User: My target is inorganic pyrophosphatase from Frankiaceae, an enzyme that splits pyrophosphate into phosphate; the chain I have may be only one domain of it. The binder is a nanobody, and both chains are numbered sequentially as shown.
Target sequence: MSDTFRARLFGNLDELTTTSRLVVDRPAGSRHPRVPQAVYPVDYGYLEGTVAADGAGVDVFRGSAVGAGVVGFFVTANPGKRDVEVKVLIDCTADEIERVRRLLDDLLGIGGLLVRRNLETATGSDGPTAGEKLGAQTWQQRGR
Starting nanobody: EVQLVESGGGLVQAGGSLRLSCVASGINIKNHLMAWYRQPPGNERDWVATILRSKTDYADSVKGRFTVSRDNAKNTLYLQMNSLEPEDTATYYCWDFNYDIWGQGTLVTVSS

This is the structural model for those sequences.
């Protein structure tokens, strides 16, 4: 049952990302404008023409594994901005995903919950929480 | 009402020291990314120092002379400025990344 919901979500993310132009506003190697020690490990930007929770476009990190497509996302919450955001991971290697986690948590202090797309096919390891070292949790339904 | 209030600025001679304080109210700054910026007269705001948990980072121009720290019990961010030079003259601002808020600033004037 949970795999059906996961498959539908990622299928919809595939469609959203393939039908939208990625606008990169923080290229890999660039610095956060107000936290200069925070260097973006991959391209960061948004999907043009989409609307996220904050009214801006859906945020995307794009890595170096060209053609991998949507491999997961981070869910972040920021009480000061009064928002919850999804940051989609496109073309990211496992190492790049870990570097994004470090950016969000260790450098910016935002944190986030990682949801990986393919639990079984990534190196033959267990579910998404086993190999991530993030304390990541399987997406929880409602209940909610 | 979330506020950051800087204090401790003033006139100091070159080579001297000064400690700035930034008292937060309406939020708990523990575990927040916090920073000091400065704006020299007639110029843009420049990054000075950042603190997140126990990790600190400094602009090259102040490294070794300035120390940022936080007292969680007092909900206060500090900037210890040593070996001050005239080019350190600026209005110093405290910034909270998590709430994206600034204090009003405190003026530091370093005379030769």
């Amino acid at each position: 049952m949970s795999d059906t919901f996961r498959a539908r979500l990622f299928g919809n993310l595939d469609e959203l990302t393939t039908t939208s132009r990625l606008v990169v506003d923080r290229p890999a190697g660039s610095r956060h404008p107000r936290v200069p020690q925070a260097v973006y490990p991959v391209d960061y930007g948004y999907l043009e023409g989409t609307v996220a929770a904050d009214g801006a476009g859906v945020d995307v990190f794009r890595g170096s594994a060209v053609g991998a497509g949507v491999v997961g996302f981070f869910v972040t919450a920021n009480p000061g901005k009064r928002d919850v955001e999804v940051k989609v991971l496109i073309d990211c290697t496992a190492d790049e995903i870990e570097r994004v986690r470090r950016l969000l948590d260790d450098l910016l202090g935002i944190g986030g919950l990682l949801v990986r797309r393919n639990l079984e096919t990534a190196t033959g390891s267990d579910g998404p929480t086993a190999g991530e070292k993030l304390g990541a949790q399987t997406w929880q339904q409602r209940g909610r | 009402e979330v506020q950051l209030v800087e204090s401790g600025g003033g006139l100091v001679q070159a080579g001297g020291s000064l400690r700035l304080s930034c008292v937060a109210s309406g939020i708990n700054i523990k575990n927040h990314l916090m920073a000091w910026y400065r704006q020299p007269p007639g110029n843009e705001r420049d990054w000075v120092a950042t603190i997140l948990r126990s990790k600190t980072d400094y602009a090259d121009s102040v490294k070794g002379r300035f120390t940022v720290s936080r007292d969680n019990a007092k909900n206060t961010l500090y900037l210890q400025m040593n070996s001050l030079e005239p080019e350190d003259t600026a209005t110093y601002y405290c910034w909270d990344f998590n709430y994206d808020i600034w204090g009003q600033g405190t003026l530091v004037t370093v005379s030769s």
What does the site look like?

Advisor: It is a mixed surface. A helix supplies the target's Asp105, Asp106, Leu107 and Leu108, running into a loop with Gly109 and Ile110. A second loop carries His32, Arg34, Val35, Pro36 and Gln37, and a third region holds Asn78, Pro79, Gly80 and Lys81. So there are greasy patches, with acidic residues on one side and a basic arginine on another. Bear in mind that every structure and every change in binding discussed here is computed; none has been measured.

User: Start with CDR3. State how the W95Q and F97I substitutions, made together, alter the interaction between the binder and the target.

Advisor: The interaction is predicted to be greatly diminished, so the starting design remains the best design so far. In it, Trp95 packs against the target's Arg34 and Val35, while Phe97 covers His32, Val35, Leu108 and Ile110. The model finds no reliable placement for the mutant, so its new contacts can't be read. Both edits remove an aromatic ring, which may be part of the cost, but the pair can't be separated.

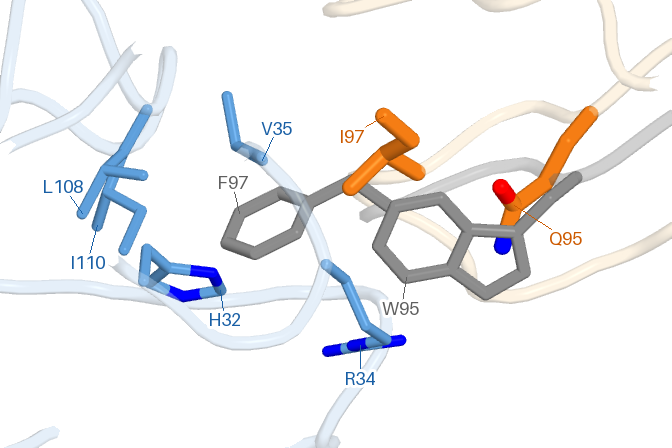
Binder edits W95Q and F97I, with old side chains in gray, new ones in orange and target residues including Arg34, Val35 and Leu108 in blue. In every panel, a dashed line is a polar contact in that particular model; the description keeps to bonds found in a majority of the models.

User: Does the mutant with L33W in CDR1 plus F97V and N98L in CDR3 bind the target less well than the best design so far?

Advisor: Yes, far less well by prediction, and none of the three edits is kept. Leu33 packs on the target's Val35 and Leu108, Phe97 spans His32, Val35, Leu108 and Ile110, and Asn98 only grazes Asn78, Gly80, Lys81 and Gly109. Again the modelled complex is too uncertain to show what replaces those contacts. A bulky Trp at 33 may not fit where Leu does, though any of the three could be at fault.

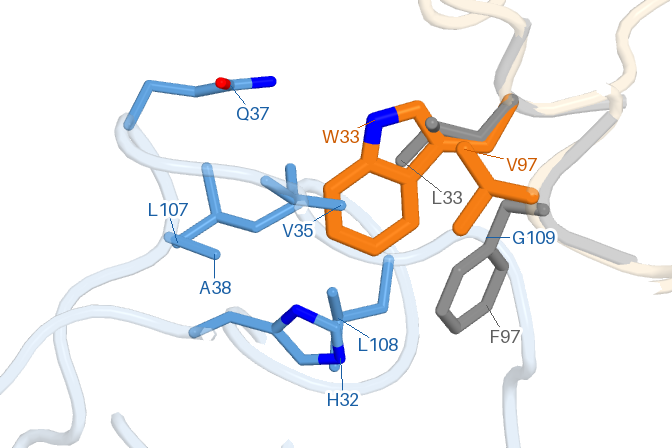
Binder edits L33W and F97V, with the mutant laid onto the earlier design's pose near the target's Val35, Leu107 and Leu108.

User: I need a binder at least as good as the best design so far. Does the F97L, N98S mutant clear that bar?

Advisor: Yes, it is predicted to surpass it, and both edits carry forward. The contacts don't explain why. Leu97 now packs only on the target's Ile110, where Phe97 reached four residues, and Ser98 grazes Asn78, Gly80 and Lys81 much as Asn98 did, without Gly109. On paper the interface shrinks, so the gain can't be assigned to either edit.

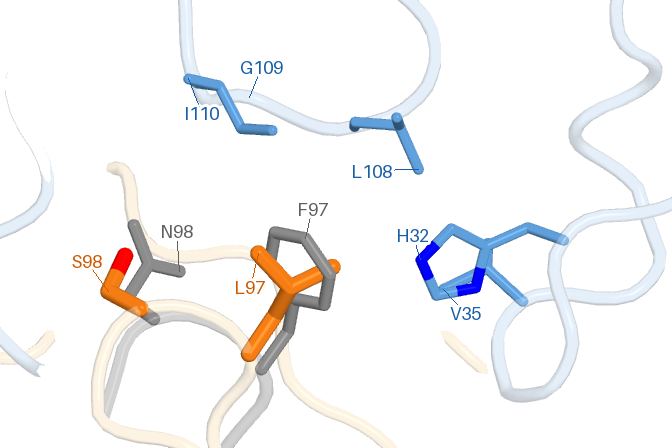
Binder edits F97L and N98S beside the target's His32, Val35, Leu108 and Ile110.

User: If I29L and K30E in CDR1 and D57Y in CDR2 were the only differences from the best design so far, would binding remain the same?

Advisor: Yes, it is predicted to stay about the same, so the three edits are not adopted. Positions 29 and 30 have no steady contact with the target before or after. Asp57 packs on the target's Gln37, and Tyr57 does likewise. The binder's Leu97 also picks up the target's Leu108, with no visible benefit. Gln37 is uncharged, which may be why it accepts either an acid or an aromatic neighbor.

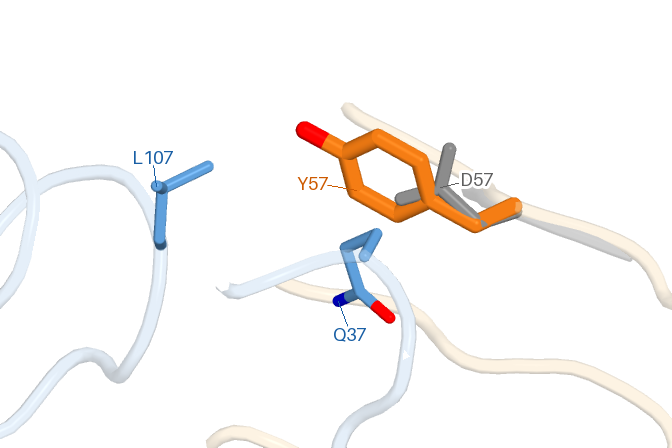
Binder edit D57Y near the target's Gln37 and Leu107.

User: I'd like to know whether the mutant with N31A in CDR1 and L52F in CDR2 loses or gains affinity relative to the best design so far.

Advisor: It is predicted to lose a great deal of affinity, and the best design so far stands. Leu52 packs on the target's Asp106, Leu107, Leu108 and Gly109; Phe52 keeps Asp106 and Gly109 but drops both leucines. Asn31 merely brushes Gly109, and Ala31 has no steady contact. The lost leucine packing is a plausible reason, since Phe is larger and differently shaped, but N31A isn't ruled out.

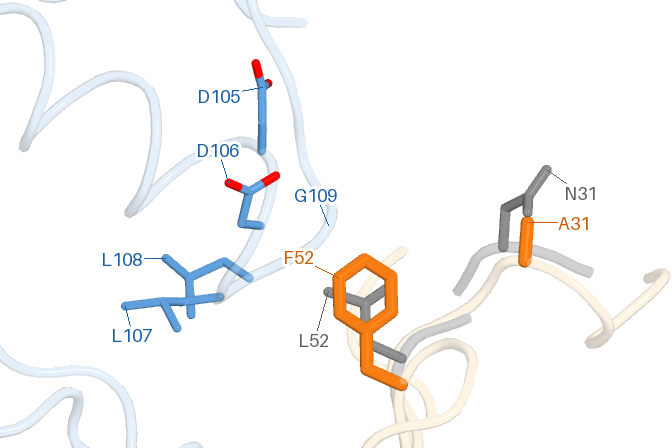
Binder edits N31A and L52F near the target's Asp106, Leu107, Leu108 and Gly109.

User: How does N28D, in CDR1, together with D57Y look for binding?

Advisor: Unremarkable: predicted binding is about unchanged, and neither edit is taken up. Position 28 makes no steady contact with the target as Asn or as Asp. Tyr57 again packs on the target's Gln37, as Asp57 does, and the binder's Leu97 again adds Leu108. An edit that touches nothing would be expected to matter little here.

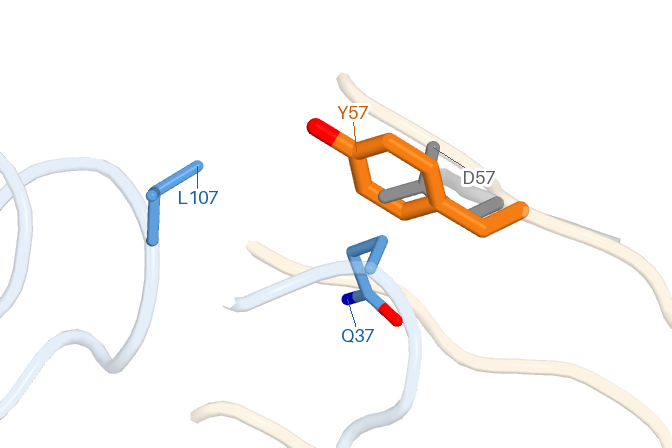
Binder edit D57Y, from the mutant that also carries N28D, near the target's Gln37 and Leu107.

User: State how D57Y, now paired with S98M in CDR3, alters the interaction between the binder and the target.

Advisor: The interaction is predicted to be enhanced, and both edits carry forward. Tyr57 keeps the packing on the target's Gln37. Ser98 only skims Asn78, Gly80 and Lys81, whereas Met98 packs properly on Asn78 and Pro79. Met's longer, apolar side chain suits a proline surface. Because D57Y came with no clear change in two earlier mutants, S98M is the likelier source of the gain, though it hasn't been isolated.

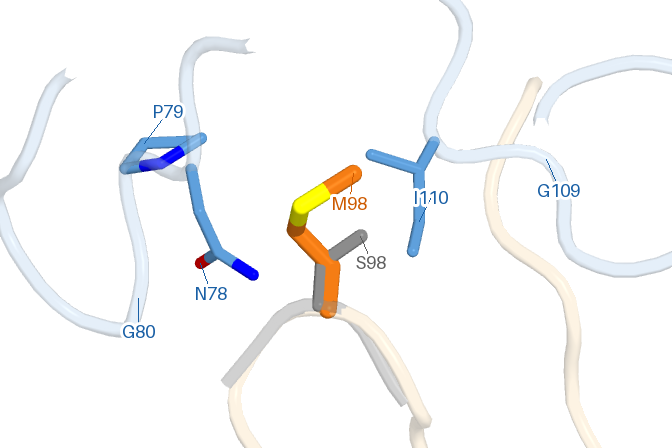
Binder edit S98M near the target's Asn78, Pro79 and Gly80.

User: Does the mutant with L52K in CDR2 and D100N in CDR3 bind the target less well than the best design so far?

Advisor: Yes, far less well by prediction, so both positions revert. Leu52 packs on the target's Asp106, Leu107 and Gly109, and Asp100 forms a salt bridge with Arg34. The mutant's modelled pose isn't dependable enough to give new contacts. Asn carries no charge, so it can't keep that salt bridge; how much of the loss belongs to L52K stays open.

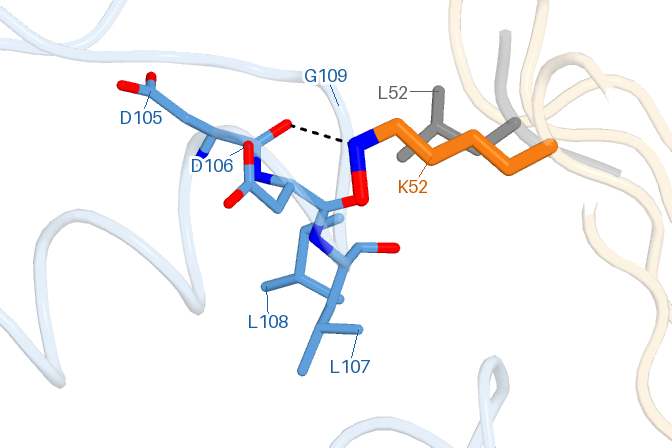
Binder edit L52K near the target's Asp105, Asp106, Leu107 and Leu108.

User: I need a binder at least as good as the best design so far. Does the W95E, L97T mutant, with both edits in CDR3, clear that bar?

Advisor: No, it is predicted to fall far short, and the best design so far is unchanged. Trp95 packs on the target's Arg34 and Val35, and Leu97 on Ile110. No trustworthy arrangement emerges for the mutant. An acid near Arg34 might sound attractive, but the edits also give up apolar surface at both positions, which may outweigh any attraction.

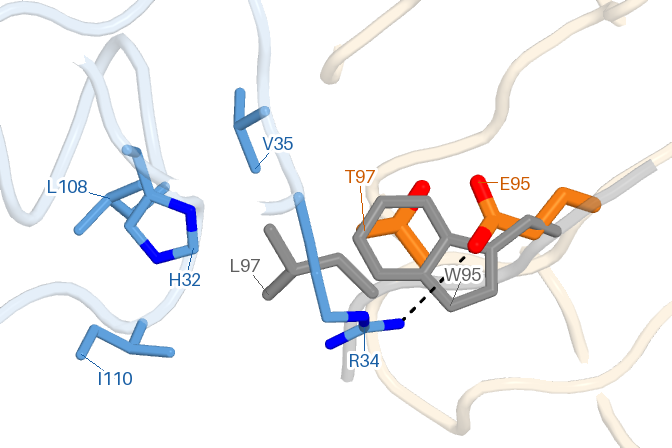
Binder edits W95E and L97T near the target's Arg34, Val35, Leu108 and Ile110.

User: If K30E and M34T in CDR1 and S54E in CDR2 were the only differences from the best design so far, would binding remain the same?

Advisor: No, it is predicted to increase, and all three edits carry forward. None of these positions has a steady contact with the target, before or after, so the interface offers no explanation. K30E also appeared in an earlier mutant that showed no clear change, but that doesn't settle which edit, or which combination, matters here.

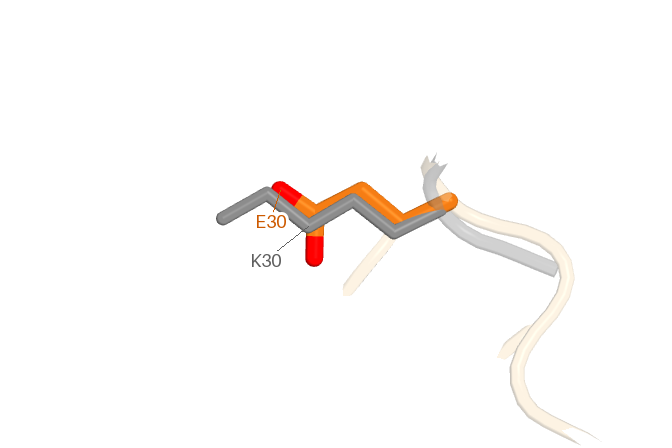
Binder edit K30E, with no target residue close enough to be drawn.

User: Does the mutant with L33S in CDR1 and R53K in CDR2 lose or gain affinity relative to the best design so far?

Advisor: It is predicted to lose much of its affinity, and neither edit is kept. Leu33 packs on the target's Val35 and Leu108, while Ser33 just grazes them and Leu107. Arg53 makes a salt bridge with Asp105 and a side-chain H-bond to that residue's backbone; Lys53 has no steady contact. Nearby, the binder's Leu52 trades Leu108 for Asp106, and Leu97 adds Leu108. Lys is still positively charged, so charge alone seems not to secure the Asp105 contact.

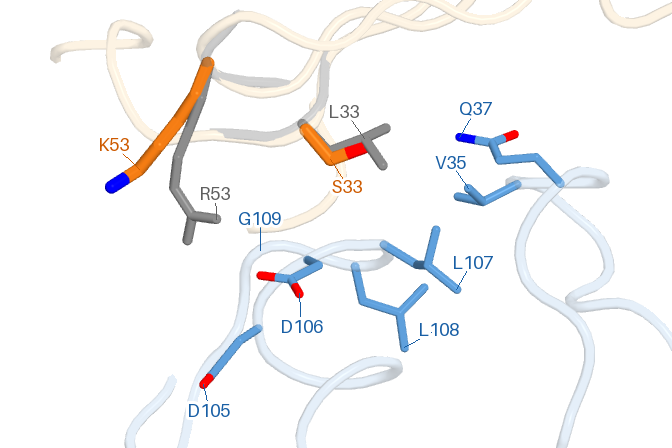
Binder edits L33S and R53K near the target's Val35, Asp105, Leu107 and Leu108.

User: How does R53Y, in CDR2, with M98Q in CDR3 look for binding?

Advisor: Poor: predicted binding deteriorates sharply, and Arg53 and Met98 stay. Tyr53 only brushes the target's Asp105, losing the salt bridge and the H-bond to its backbone. Gln98 skims Asn78, Pro79, Gly80, Gly109 and Ile110 without packing firmly on any, whereas Met98 packs on Asn78 and Pro79. The missing positive charge at 53 is one probable reason, but both contacts weaken at once.

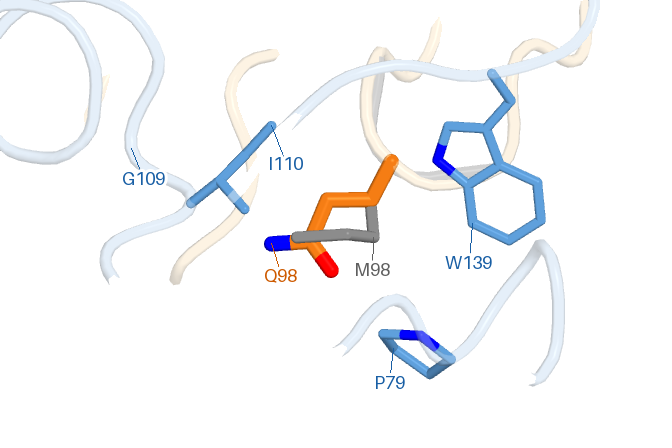
Binder edit M98Q near the target's Pro79, Gly109, Ile110 and Trp139, with the old binder laid onto the new pose.

User: State how T50S in CDR2, with W95Q and M98L in CDR3, alters the interaction between the binder and the target.

Advisor: The interaction is predicted to be greatly diminished, and the best design so far holds. Thr50 just touches the target's Gln37, Trp95 packs on Arg34 and Val35, and Met98 packs on Asn78 and Pro79. The mutant has no well-defined modelled pose, so what happens to each contact is unknown. Replacing Trp95 with a smaller, polar side chain is a reasonable suspect, though not an isolated one.

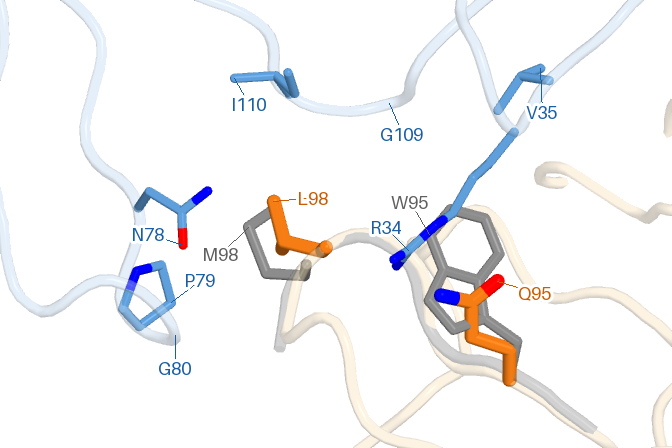
Binder edits W95Q and M98L, with the mutant laid onto the earlier design's pose near the target's Arg34, Val35, Asn78 and Pro79.

User: Does the mutant with L52Y in CDR2 and D100Y in CDR3 bind the target less well than the best design so far?

Advisor: Yes, far less well by prediction, so Leu52 and Asp100 remain. Leu52 packs on the target's Leu107, Leu108 and Gly109. Tyr52 gains a side-chain H-bond to the backbone of Asp105 and packs on Asp106 and Gly109, but leaves both leucines. Tyr100 packs on Lys81 instead of forming the salt bridge with Arg34, and the binder's Trp102 lets go of Arg34 too. A new backbone-to-backbone H-bond between Met98 and the target's Gly80 doesn't make up for this. Tyr lacks the negative charge that pairs with Arg34, a likely part of the cost.

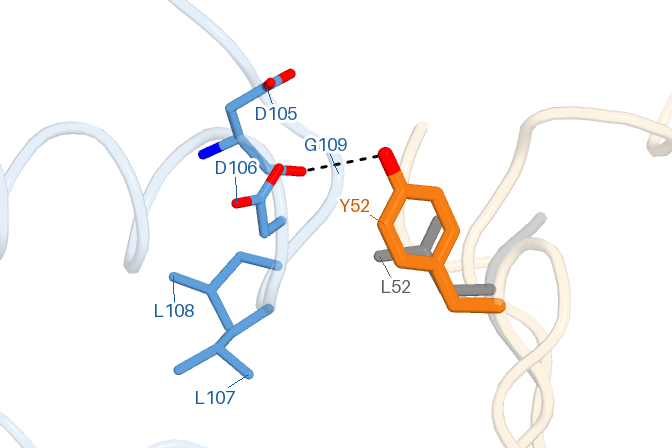
Binder edit L52Y near the target's Asp105, Asp106, Leu107 and Leu108.

User: I need a binder at least as good as the best design so far. Does the mutant with R53E in CDR2 and L97E in CDR3 clear that bar?

Advisor: No, it is predicted to fall far short, and both edits are dropped. Glu53 has no steady contact, so the salt bridge and H-bond to the target's Asp105 vanish. Glu97 packs on Leu108 rather than Ile110, and the binder's Leu52 loses Leu108. Glu and Asp105 are both negative and should repel, which probably hurts, although L97E may contribute.

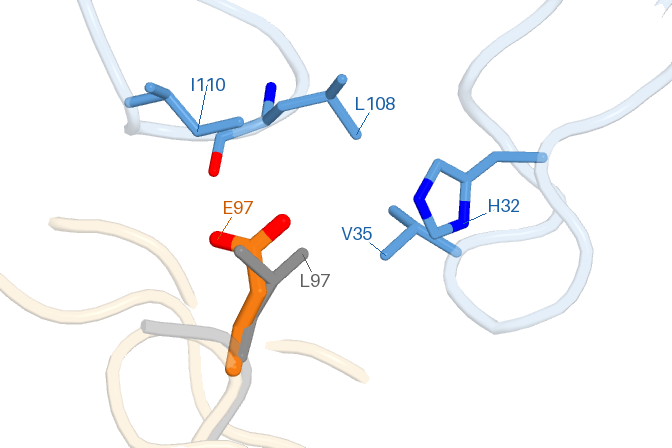
Binder edit L97E near the target's His32, Val35, Leu108 and Ile110.

User: If L33V in CDR1, Y57F in CDR2 and Y99S in CDR3 were the only differences from the best design so far, would binding remain the same?

Advisor: No, it is predicted to decrease greatly, so none is adopted. Val33 still packs on the target's Val35 and Leu108, and Phe57 still packs on Gln37. Tyr99 packs on Pro79 and Gly80, but Ser99 keeps only Gly80. Around them, the binder's Leu52 swaps Leu108 for Asp106, Leu97 swaps Ile110 for Leu108, and Met98 gains a backbone-to-backbone H-bond with Lys81. The small Ser at 99 offers less surface, a plausible contributor, but three edits are mixed here.

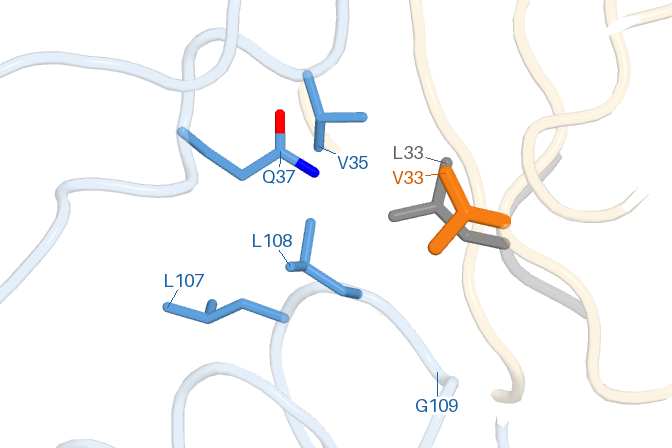
Binder edit L33V near the target's Val35, Leu107 and Leu108.

User: Does the W95S, Y99F mutant, edited only in CDR3, lose or gain affinity relative to the best design so far?

Advisor: It is predicted to lose affinity heavily, and Trp95 and Tyr99 stay. Ser95 has no steady contact, so the packing on the target's Arg34 and Val35 is gone, while Phe99 still packs on Pro79 and Gly80. Elsewhere the binder's Trp47 gains Gln37, Leu52 trades Leu108 for Asp106, Tyr57 gains Leu107, Leu97 loses Ile110 and Met98 loses Asn78. The loss of Trp95's large aromatic surface is the likelier cause, without being proven.

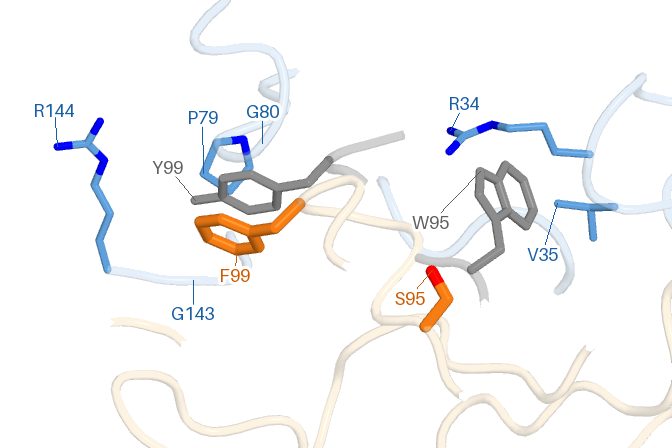
Binder edits W95S and Y99F near the target's Arg34, Val35, Pro79 and Gly80.

User: How does R53M in CDR2, with W95D and M98S in CDR3, look for binding?

Advisor: Poor: binding is predicted to deteriorate severely, and the best design so far is untouched. Three contacts are put at risk: Arg53 with the target's Asp105, Trp95 with Arg34 and Val35, and Met98 with Asn78 and Pro79. The model gives no pose firm enough to say which fail. Met53 can't form a salt bridge, which may account for some of the loss.

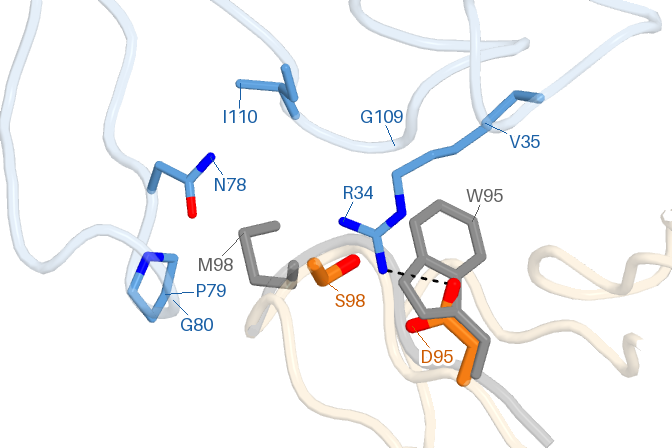
Binder edits W95D and M98S near the target's Arg34, Val35, Asn78 and Pro79.

User: Which design comes out on top overall?

Advisor: The mutant that added K30E, M34T and S54E. Relative to the starting nanobody it carries those three plus D57Y, F97L and N98M, and it is predicted to bind far better.
Final nanobody: EVQLVESGGGLVQAGGSLRLSCVASGINIENHLTAWYRQPPGNERDWVATILREKTYYADSVKGRFTVSRDNAKNTLYLQMNSLEPEDTATYYCWDLMYDIWGQGTLVTVSS

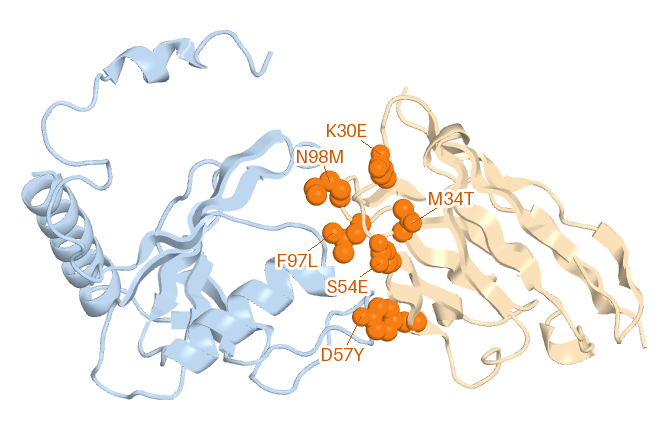
The whole final complex, with the target in pale blue, the binder in pale orange and the side chains that differ from the start as orange spheres.

User: So what does this target want from a binder?

Advisor: The predictions favor a greasy core flanked by two opposite charges. Arg53 pairs with the target's Asp105, and Lys, Tyr, Glu and Met there all appear in mutants that lose badly. Asp100 pairs with Arg34, and neither Asn nor Tyr replaces it well.

Between them, position 95 favors a large aromatic: Trp covers Arg34 and Val35, and every mutant with Gln, Glu, Ser or Asp there falls far behind. Position 52 favors Leu against Leu107 and Leu108; Phe and Tyr drop those contacts, and Lys does no better. Leu also remains the choice at 33, though Val keeps its packing and its poor result comes in mixed company.

At 97, Leu is favored over the original Phe, for reasons the contacts don't reveal, while Ile, Val, Thr and Glu occur only in losing mutants. At 98, a long apolar Met suits Asn78 and Pro79. Tyr99 is best left alone: Ser loses Pro79, and Phe keeps the contacts but is untested by itself. Tyr57 serves well against Gln37, with little sign that it drives binding.

What to avoid, then, is a polar or acidic residue at 95 or 97, a lost or reversed charge at 53, and a lost charge at 100. These cautions keep some doubt, because every losing mutant combined at least two edits. The gain from 30, 34 and 54, which don't touch the target, is a reminder that contacts alone don't explain everything.